Designing a nanobody against a DUF1059 protein

The target is a DUF1059 domain-containing protein from a Deltaproteobacteria bacterium: MMVKFLVSCRACQRPVMLTARISDPELAELREHLRTAHPAMRLPPSPGVEETLQYFRVEPESGLHEAA

The starting binder is a nanobody: QVQLVESGGGSVQAGGSLRLSCAASGRTISNYLVAWFRQAPGKERENVAVIIVSDGSTYYAESVKGRFTISRDNAKNTVYLQMNSLKPEDTAVYYCAAQDWDDDSTARLSYLRYWGQGTQVTVSS

Co-folded model of the target and the binder:
């Protein structure tokens, strides 16, 4: 069983992906979200991992708990 | 190969409740990820809830946590969105979407394979 995470943008609060891992393909997708949805941020051409992830919330499954 | 049809939308006063249905046909969705999205006028479509149909695990956008519940009925090949404590800002067209799910994969929520036609929800103050 793979633990899954909902990855949401802190700037717009919208969920972007559901994933079991954040590797290079996932990071590329997160950077694309920032560039297309939030161009005013002026994200650098080659941001690092931490520089990218600071803009996202990564939350585990919430299905075992009914409501927040 | 999979057709999705939403129903249950309508008009309700703030504080009210609605239950949306997403009926799937063509294939059984037991191995699918199913998600609800909404799009308000002038805004981008956004995900509000996700269910992994095979194990029933659920995920919610922050804006709907505690108010919306996604659930499944495998016998009816249908997924539901129970919307409680509705607010005017919940007014939107609601869509269900789905794709095959492998527990080891990534779902890019804006790029799911199958989409319904949408159902209107209007919440008045």
């Amino acid at each position: 069983m793979m633990v899954k995470f909902l990855v949401s943008c802190r700037a717009c609060q919208r969920p972007v992906m559901l994933t079991a891992r954040i590797s290079d393909p996932e990071l590329a997708e997160l950077r694309e979200h920032l560039r297309t949805a939030h161009p005013a941020m002026r994200l650098p051409p080659s941001p690092g991992v931490e520089e990218t992830l600071q803009y996202f919330r990564v939350e585990p499954e919430s299905g075992l708990h009914e409501a927040a | 190969q999979v057709q999705l049809v939403e129903s249950g939308g309508g008009s309700v006063q703030a504080g009210g409740s609605l239950r949306l249905s997403c009926a799937a046909s063509g294939r059984t969705i037991s191995n699918y990820l199913v998600a609800w999205f909404r799009q308000a006028p002038g805004k981008e479509r956004e995900n509000v809830a996700v269910i992994i149909v095979s194990d029933g695990s659920t995920y919610y956008a922050e804006s709907v946590k505690g108010r919306f519940t996604i659930s499944r009925d495998n016998a009816k090949n249908t997924v539901y969105l129970q919307m409680n404590s509705l607010k005017p800002e919940d007014t939107a067209v609601y869509y269900c979407a789905a794709q095959d799910w492998d527990d080891d994969s990534t779902a890019r929520l804006s790029y799911l394979r199958y989409w319904g036609q949408g159902t209107q929800v209007t919440v008045s103050s």

The site centers on target residues Arg14 to Arg21, which include a strand, together with Lys4, a stretch around Glu61 and an acidic helix bearing Glu26, Glu29 and Glu32. The binder meets it with its CDR2 and CDR3 loops and part of its framework. Numbering is sequential along each chain and follows no antibody scheme.

All structures and binding outcomes here are computed, not measured. Each variant makes replacements in the template, the best binder so far.

Problem: Say we change Ser57 to Lys, Tyr59 to Val and Thr106 to Ile. Gain, loss or no real change in predicted binding?

Solution: A large loss. The template's Tyr59 rests against target Lys4, Leu6, Leu18, Pro60 and Glu61, a surface valine probably cannot span. The variant has no reliable pose to confirm this.

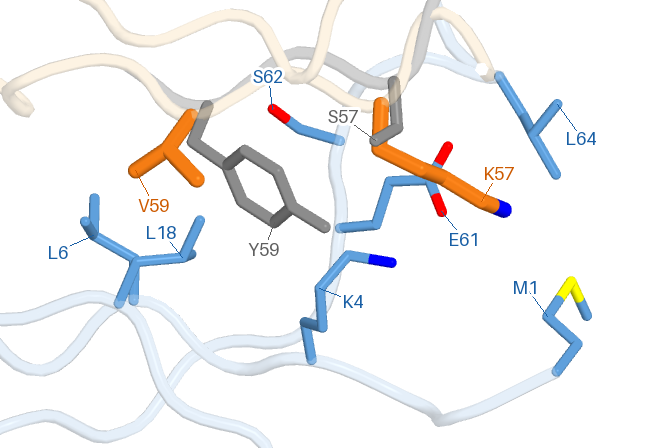
Tyr59 to Val and Ser57 to Lys on the earlier pose near target Leu18 and Glu61, with old side chains gray, new ones orange and target residues blue. The close-ups each come from a single predicted structure, whose polar contacts are dashed; the text counts only contacts that most of the models share.

Problem: Rank Asp104 to Ser, Thr106 to Ile and Leu109 to Tyr against the template: which is predicted to bind more strongly?

Solution: The template, by far. Its Thr106 hydrogen-bonds to target Thr19 and Glu26, which isoleucine's side chain cannot do, and tyrosine may crowd Leu109's place against target Pro15, Val16 and Met17. The variant's placement is uncertain.

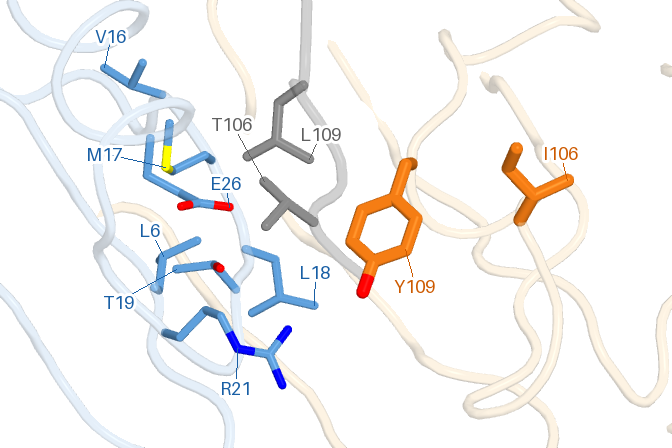
Leu109 to Tyr and Thr106 to Ile on the earlier pose near target Met17 and Thr19.

Problem: Can Ser105 to Phe with Tyr111 to Phe out-bind the template?

Solution: No, it is predicted to fall far short. Both original residues only graze the target and no dependable pose emerges, so contacts leave this unexplained.

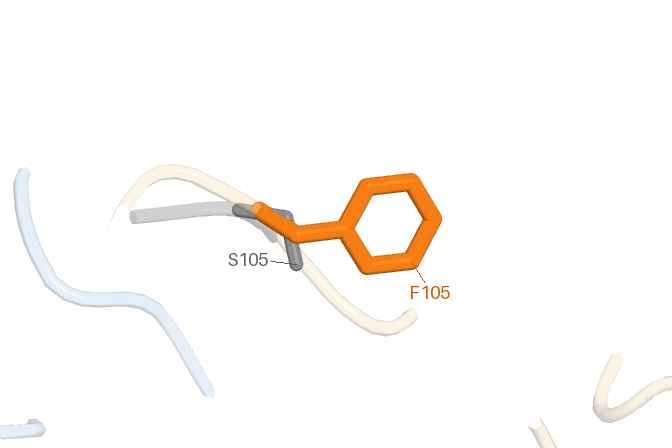
Ser105 to Phe, with no target residue close enough to draw.

Problem: Suppose we change Asp102 to Ser, Asp103 to Glu and Ser105 to Gly. Gain, loss or no change?

Solution: A predicted loss. Glu103 keeps the salt bridge to target Lys4 but loses aspartate's packing and hydrogen bond with target Met2, perhaps through its extra length. Contacts at the other two positions remain minimal.

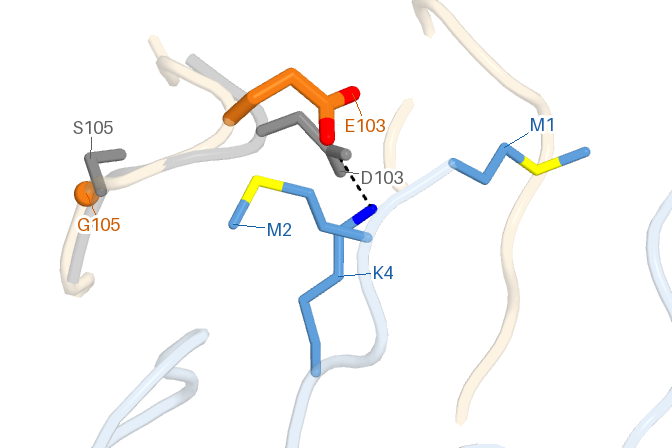
Asp103 to Glu and Ser105 to Gly, with target Met2 and Lys4.

Problem: Which should bind more strongly, the template or a variant with Thr106 to Asp and Leu109 to Phe?

Solution: The template, by a wide predicted margin. Aspartate may repel target Glu26, threonine's hydrogen-bond partner, and phenylalanine may fit leucine's spot poorly. No trustworthy pose separates these possibilities.

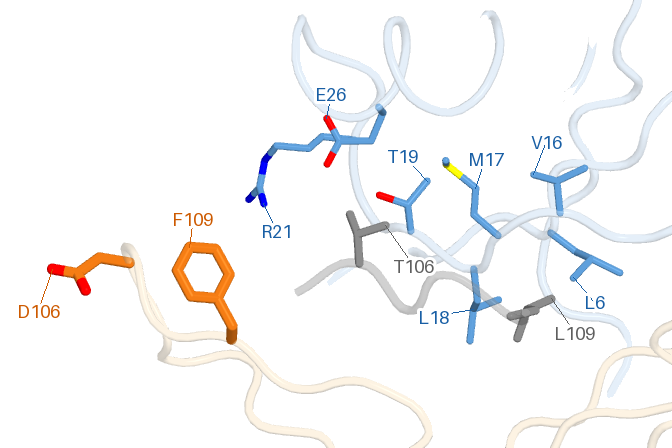
Leu109 to Phe and Thr106 to Asp on the earlier pose near target Val16 and Glu26.

Problem: Can Trp101 to Tyr with Asp104 to Gly out-bind the template?

Solution: Yes, it is predicted to, and it becomes the template. Tyr101 keeps tryptophan's contact with target Lys4 but not Leu18, while Gly104 preserves the backbone hydrogen bond to target Arg21. These contacts do not explain the gain, though glycine may relieve loop strain.

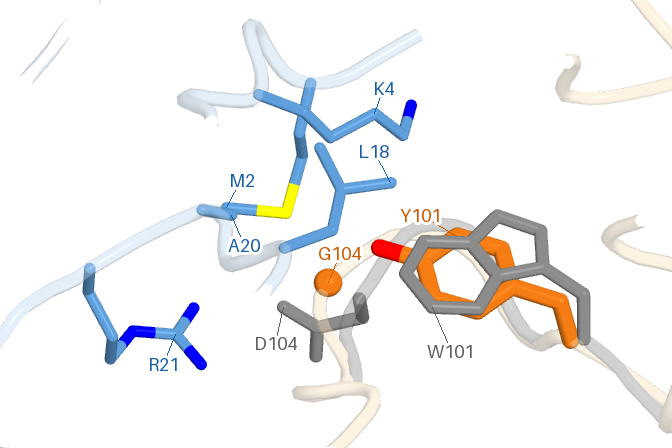
Asp104 to Gly and Trp101 to Tyr, with target Lys4, Leu18 and Arg21.

Problem: Say we engineer in Thr58 to Ala and Arg108 to Ile. Gain, loss or no change?

Solution: No real change is predicted. Ala58 keeps a backbone hydrogen bond to target Ser62, though not the one to Glu61. Ile108 gives up a salt bridge to target Glu29 but still touches it and adds target Met17, plausibly an even trade.

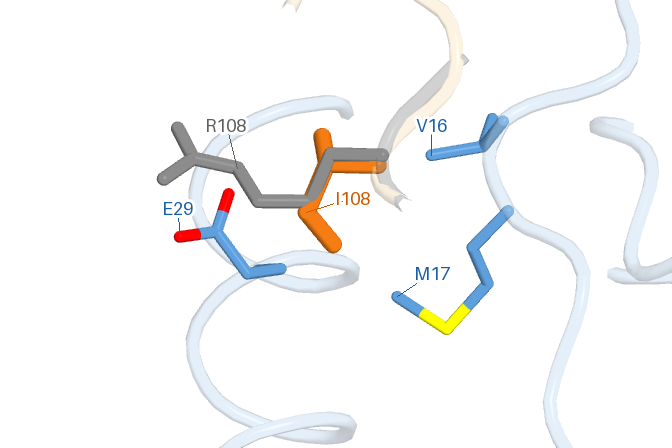
Arg108 to Ile near target Met17 and Glu29.

Problem: Rank Leu33 to Trp, Tyr101 to Gln and Leu109 to Val against the template: which binds more strongly?

Solution: The template is predicted to be far stronger. Valine may be too short to cover target Pro15 through Met17 as leucine does, and the ring against target Lys4 is gone. The variant cannot be placed reliably.

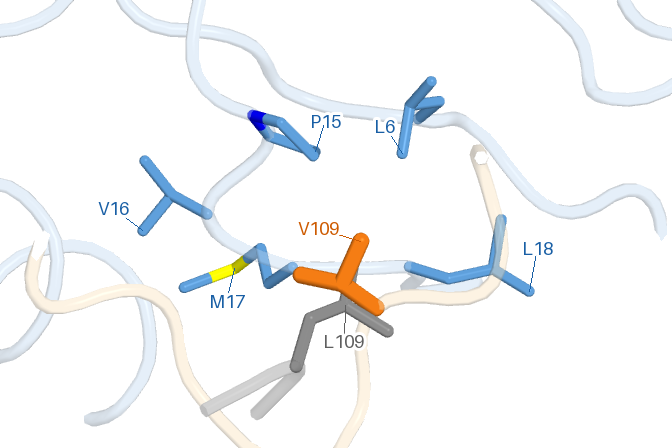
Leu109 to Val near target Pro15, Val16 and Met17.

Problem: Can Ile52 to Val with Thr58 to Ala out-bind the template?

Solution: No, the prediction is a tie. Position 52 switches its packing from target Leu18 to Lys4. Ala58 retains the hydrogen bonds to target Glu61 and Ser62, which use only its backbone.

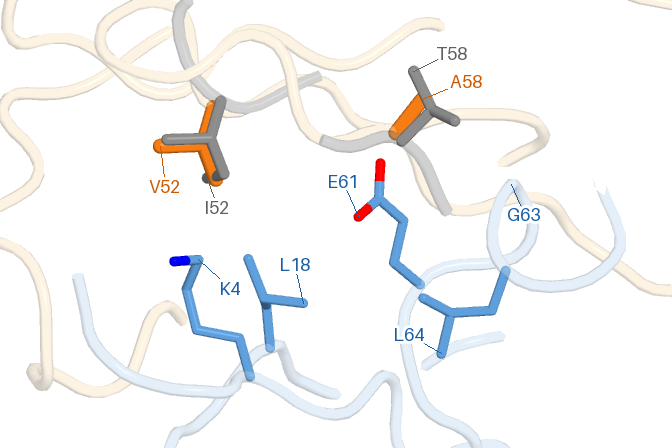
Thr58 to Ala and Ile52 to Val near target Lys4, Leu18 and Glu61.

Problem: Say we combine Leu33 to Arg, Thr58 to Ala and Arg108 to Ile. Gain, loss or no change?

Solution: A large predicted loss, with no credible pose. The last two replacements are tolerated together, which implicates Arg33. It probably brings unwelcome bulk and charge where leucine brushes the nonpolar target Leu18.

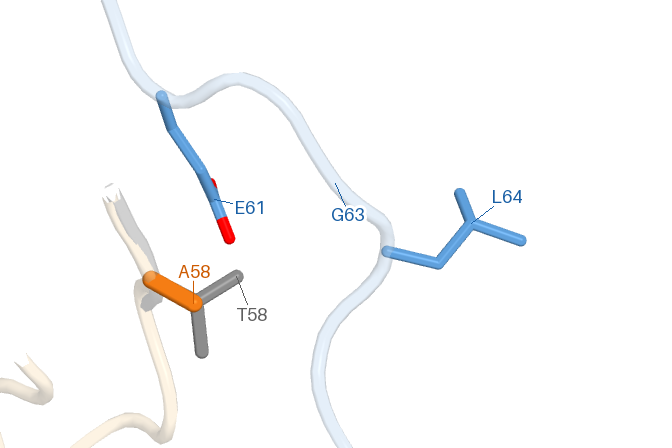
Thr58 to Ala on the earlier pose near target Glu61.

Problem: Rank Ile52 to Val with Gln99 to Asp against the template: which is stronger?

Solution: Neither; their predicted binding looks equivalent. Val52 again moves to target Lys4, while binder Leu33 takes up target Leu18, perhaps offsetting lost contacts with target Glu61 and Ser62. Neither residue at 99 makes steady contact.

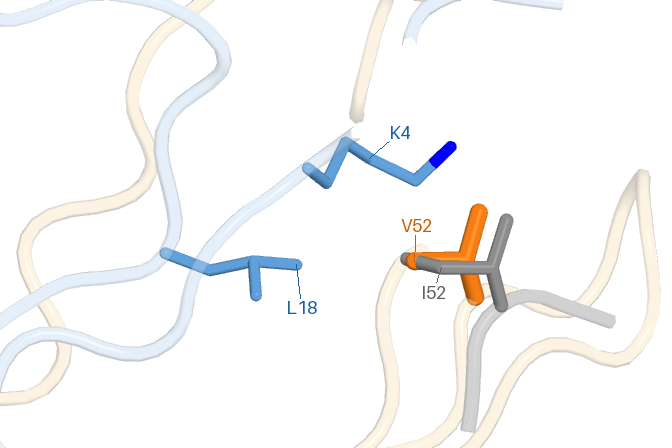
Ile52 to Val near target Lys4 and Leu18.

Problem: Can Val53 to Trp with Arg108 to Ile out-bind the template?

Solution: No, its computed binding is far weaker. Ile108 repeats its earlier trade, but binder Asp55 and Asp103 lose their packing against target Met1. Position 53 has no steady contact either way, so tryptophan may disturb the loops indirectly.

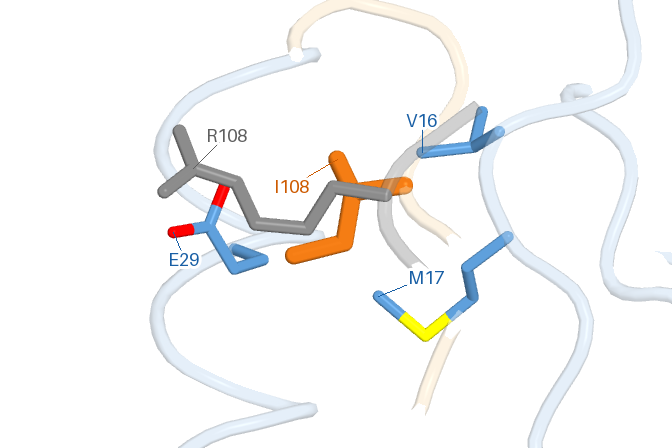
Arg108 to Ile beside target Val16, Met17 and Glu29.

Problem: Suppose we introduce Asp55 to Glu, Gly56 to Gln and Arg108 to Asn. Gain, loss or no change?

Solution: A predicted loss. Glu55 adds a salt bridge to target Lys4, and Gln56 finds no steady partner. Asn108 may be the cost, surrendering arginine's hold on target Glu29 without isoleucine's compensating packing.

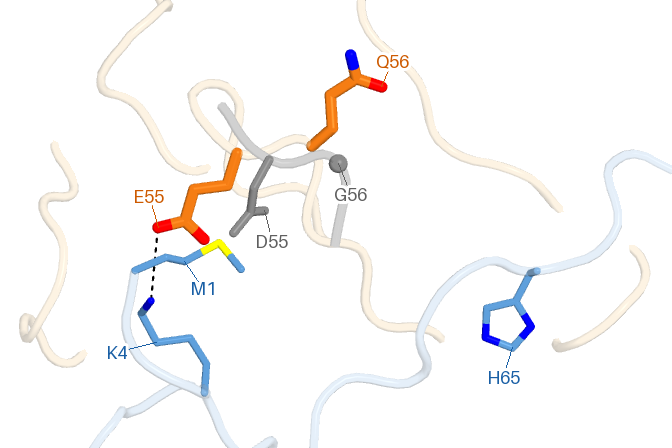
Asp55 to Glu and Gly56 to Gln, with target Met1 and Lys4.

Problem: Rank Tyr59 to His, Tyr101 to Trp and Leu109 to Pro against the template: which is predicted to bind better?

Solution: The template, by far. Proline lacks an amide hydrogen and may break Leu109's backbone pairing with target Val16, while histidine offers less surface than Tyr59. The variant's pose is unresolved.

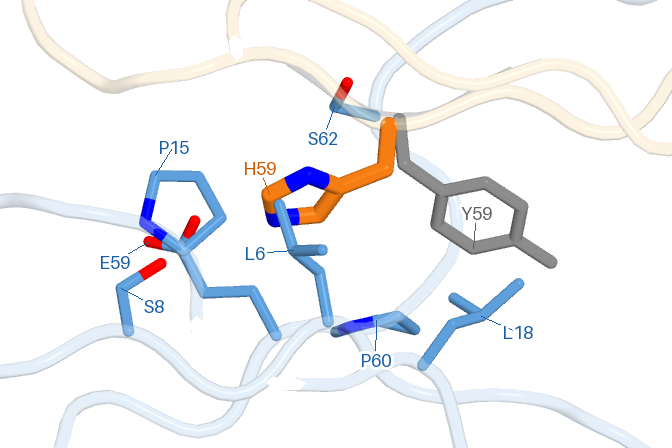
Tyr59 to His on the earlier pose near target Leu6, Leu18 and Pro60.

Problem: Can a variant with Thr58 to Val, Tyr59 to Met and Asp103 to Ser out-bind the template?

Solution: No, it is expected to fall far short. Removing both Tyr59's broadly packed ring and the charge that pairs Asp103 with target Lys4 is a plausible cause, though no reliable pose shows it.

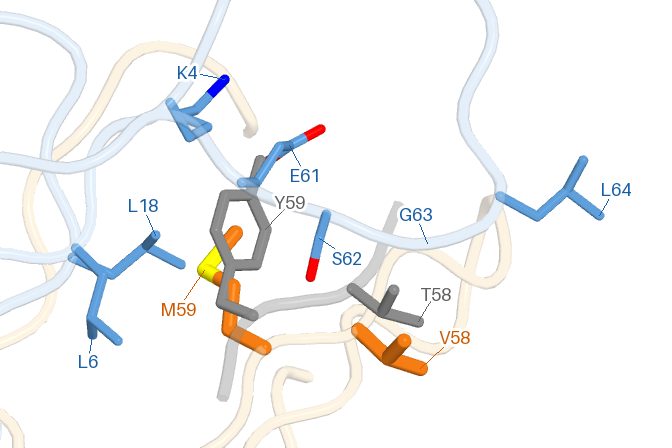
Tyr59 to Met and Thr58 to Val near target Lys4, Leu18 and Glu61.

Problem: Say we change Ile52 to Val, Asp55 to Asn and Tyr101 to Arg. Gain, loss or no change?

Solution: A large predicted loss. Arg101 hydrogen-bonds to target Met2 and Lys4 and pairs with target Glu61, but the pose shifts. Binder Glu44 loses its salt bridge to target Arg14, and CDR2 loses several contacts, suggesting that the new bonds cost more than they bring.

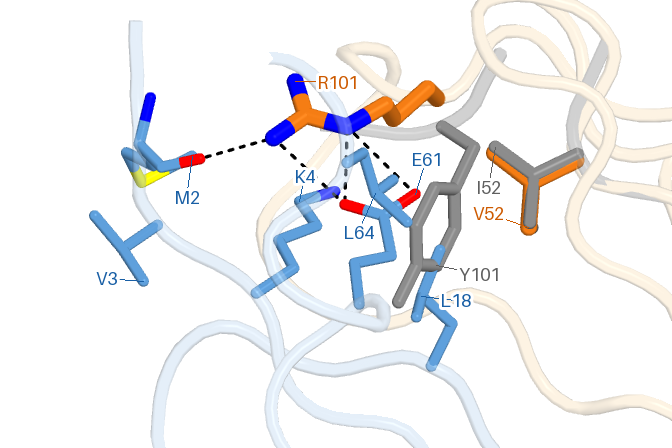
Tyr101 to Arg and Ile52 to Val near target Met2, Lys4 and Glu61, with the old binder laid onto the new pose.

Problem: Rank Ile52 to Val, Arg108 to Ile and Tyr111 to Lys against the template: which binds more strongly?

Solution: The variant is predicted to be stronger and becomes the template. Where Tyr111 only skims target Glu29, Lys111 forms salt bridges with both Glu29 and Glu32. Binder Ile108, Val52 and Leu33 gain packing against target Met17, Lys4 and Leu18 respectively. Lys111 is the likeliest contributor, since the other replacements appear in earlier ties, but it is never tested alone.

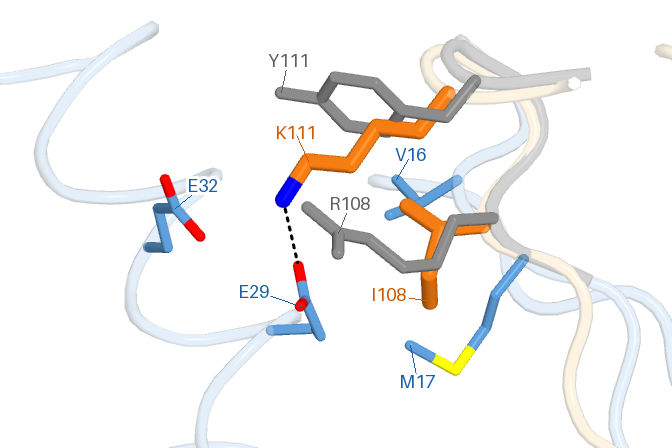
Arg108 to Ile and Tyr111 to Lys near target Met17, Glu29 and Glu32.

Problem: Can a variant with Val52 to His, Tyr101 to Val and Gly104 to His out-bind the template?

Solution: No, its modeled binding is far weaker. His52 still meets target Lys4, but binder positions 55, 59 and 101 all lose their hold on it, which may explain the drop. His104 lacks even glycine's faint contacts.

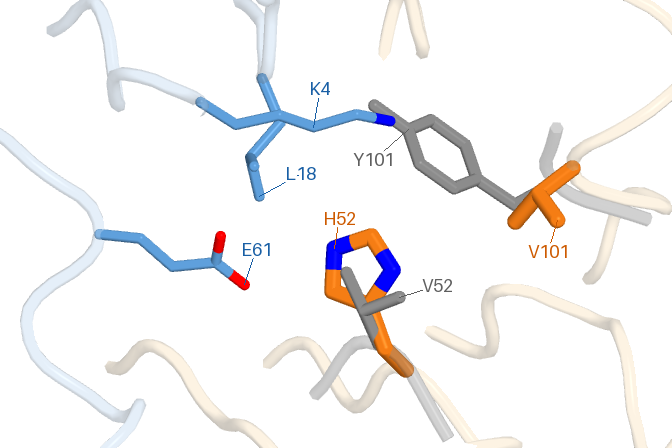
Val52 to His and Tyr101 to Val, with target Lys4, Leu18 and Glu61.

The best design, predicted to bind far better than the start, carries Ile52 to Val, Trp101 to Tyr, Asp104 to Gly, Arg108 to Ile and Tyr111 to Lys: QVQLVESGGGSVQAGGSLRLSCAASGRTISNYLVAWFRQAPGKERENVAVIVVSDGSTYYAESVKGRFTISRDNAKNTVYLQMNSLKPEDTAVYYCAAQDYDDGSTAILSKLRYWGQGTQVTVSS

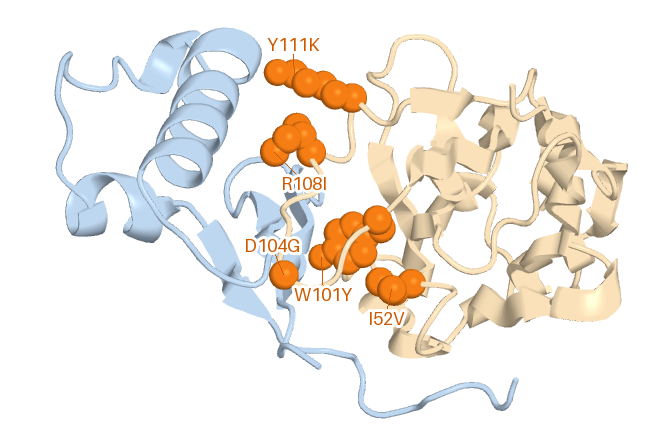
The final complex, with the target pale blue, the binder pale orange and changed side chains as orange spheres.

The predictions favor a binder that keeps the aromatic Tyr59 over target Leu6 and Leu18, the aliphatic Leu109 along target Pro15 through Met17, and the hydroxyl of Thr106 by target Thr19 and Glu26. Every variant altering these fares far worse, although none changes just one residue. Around target Lys4, they favor an aromatic ring at binder position 101 and the short acidic Asp103, with glycine at 104. Facing the acidic helix, they favor the binder's nonpolar Ile108 combined with its positive Lys111.

Binder position 58 bonds through its backbone and tolerates alanine. The predictions argue against arginine at 33 or 101 and, more tentatively, bulky rings at 53, 104 or 105, even where the existing side chain hardly meets the target.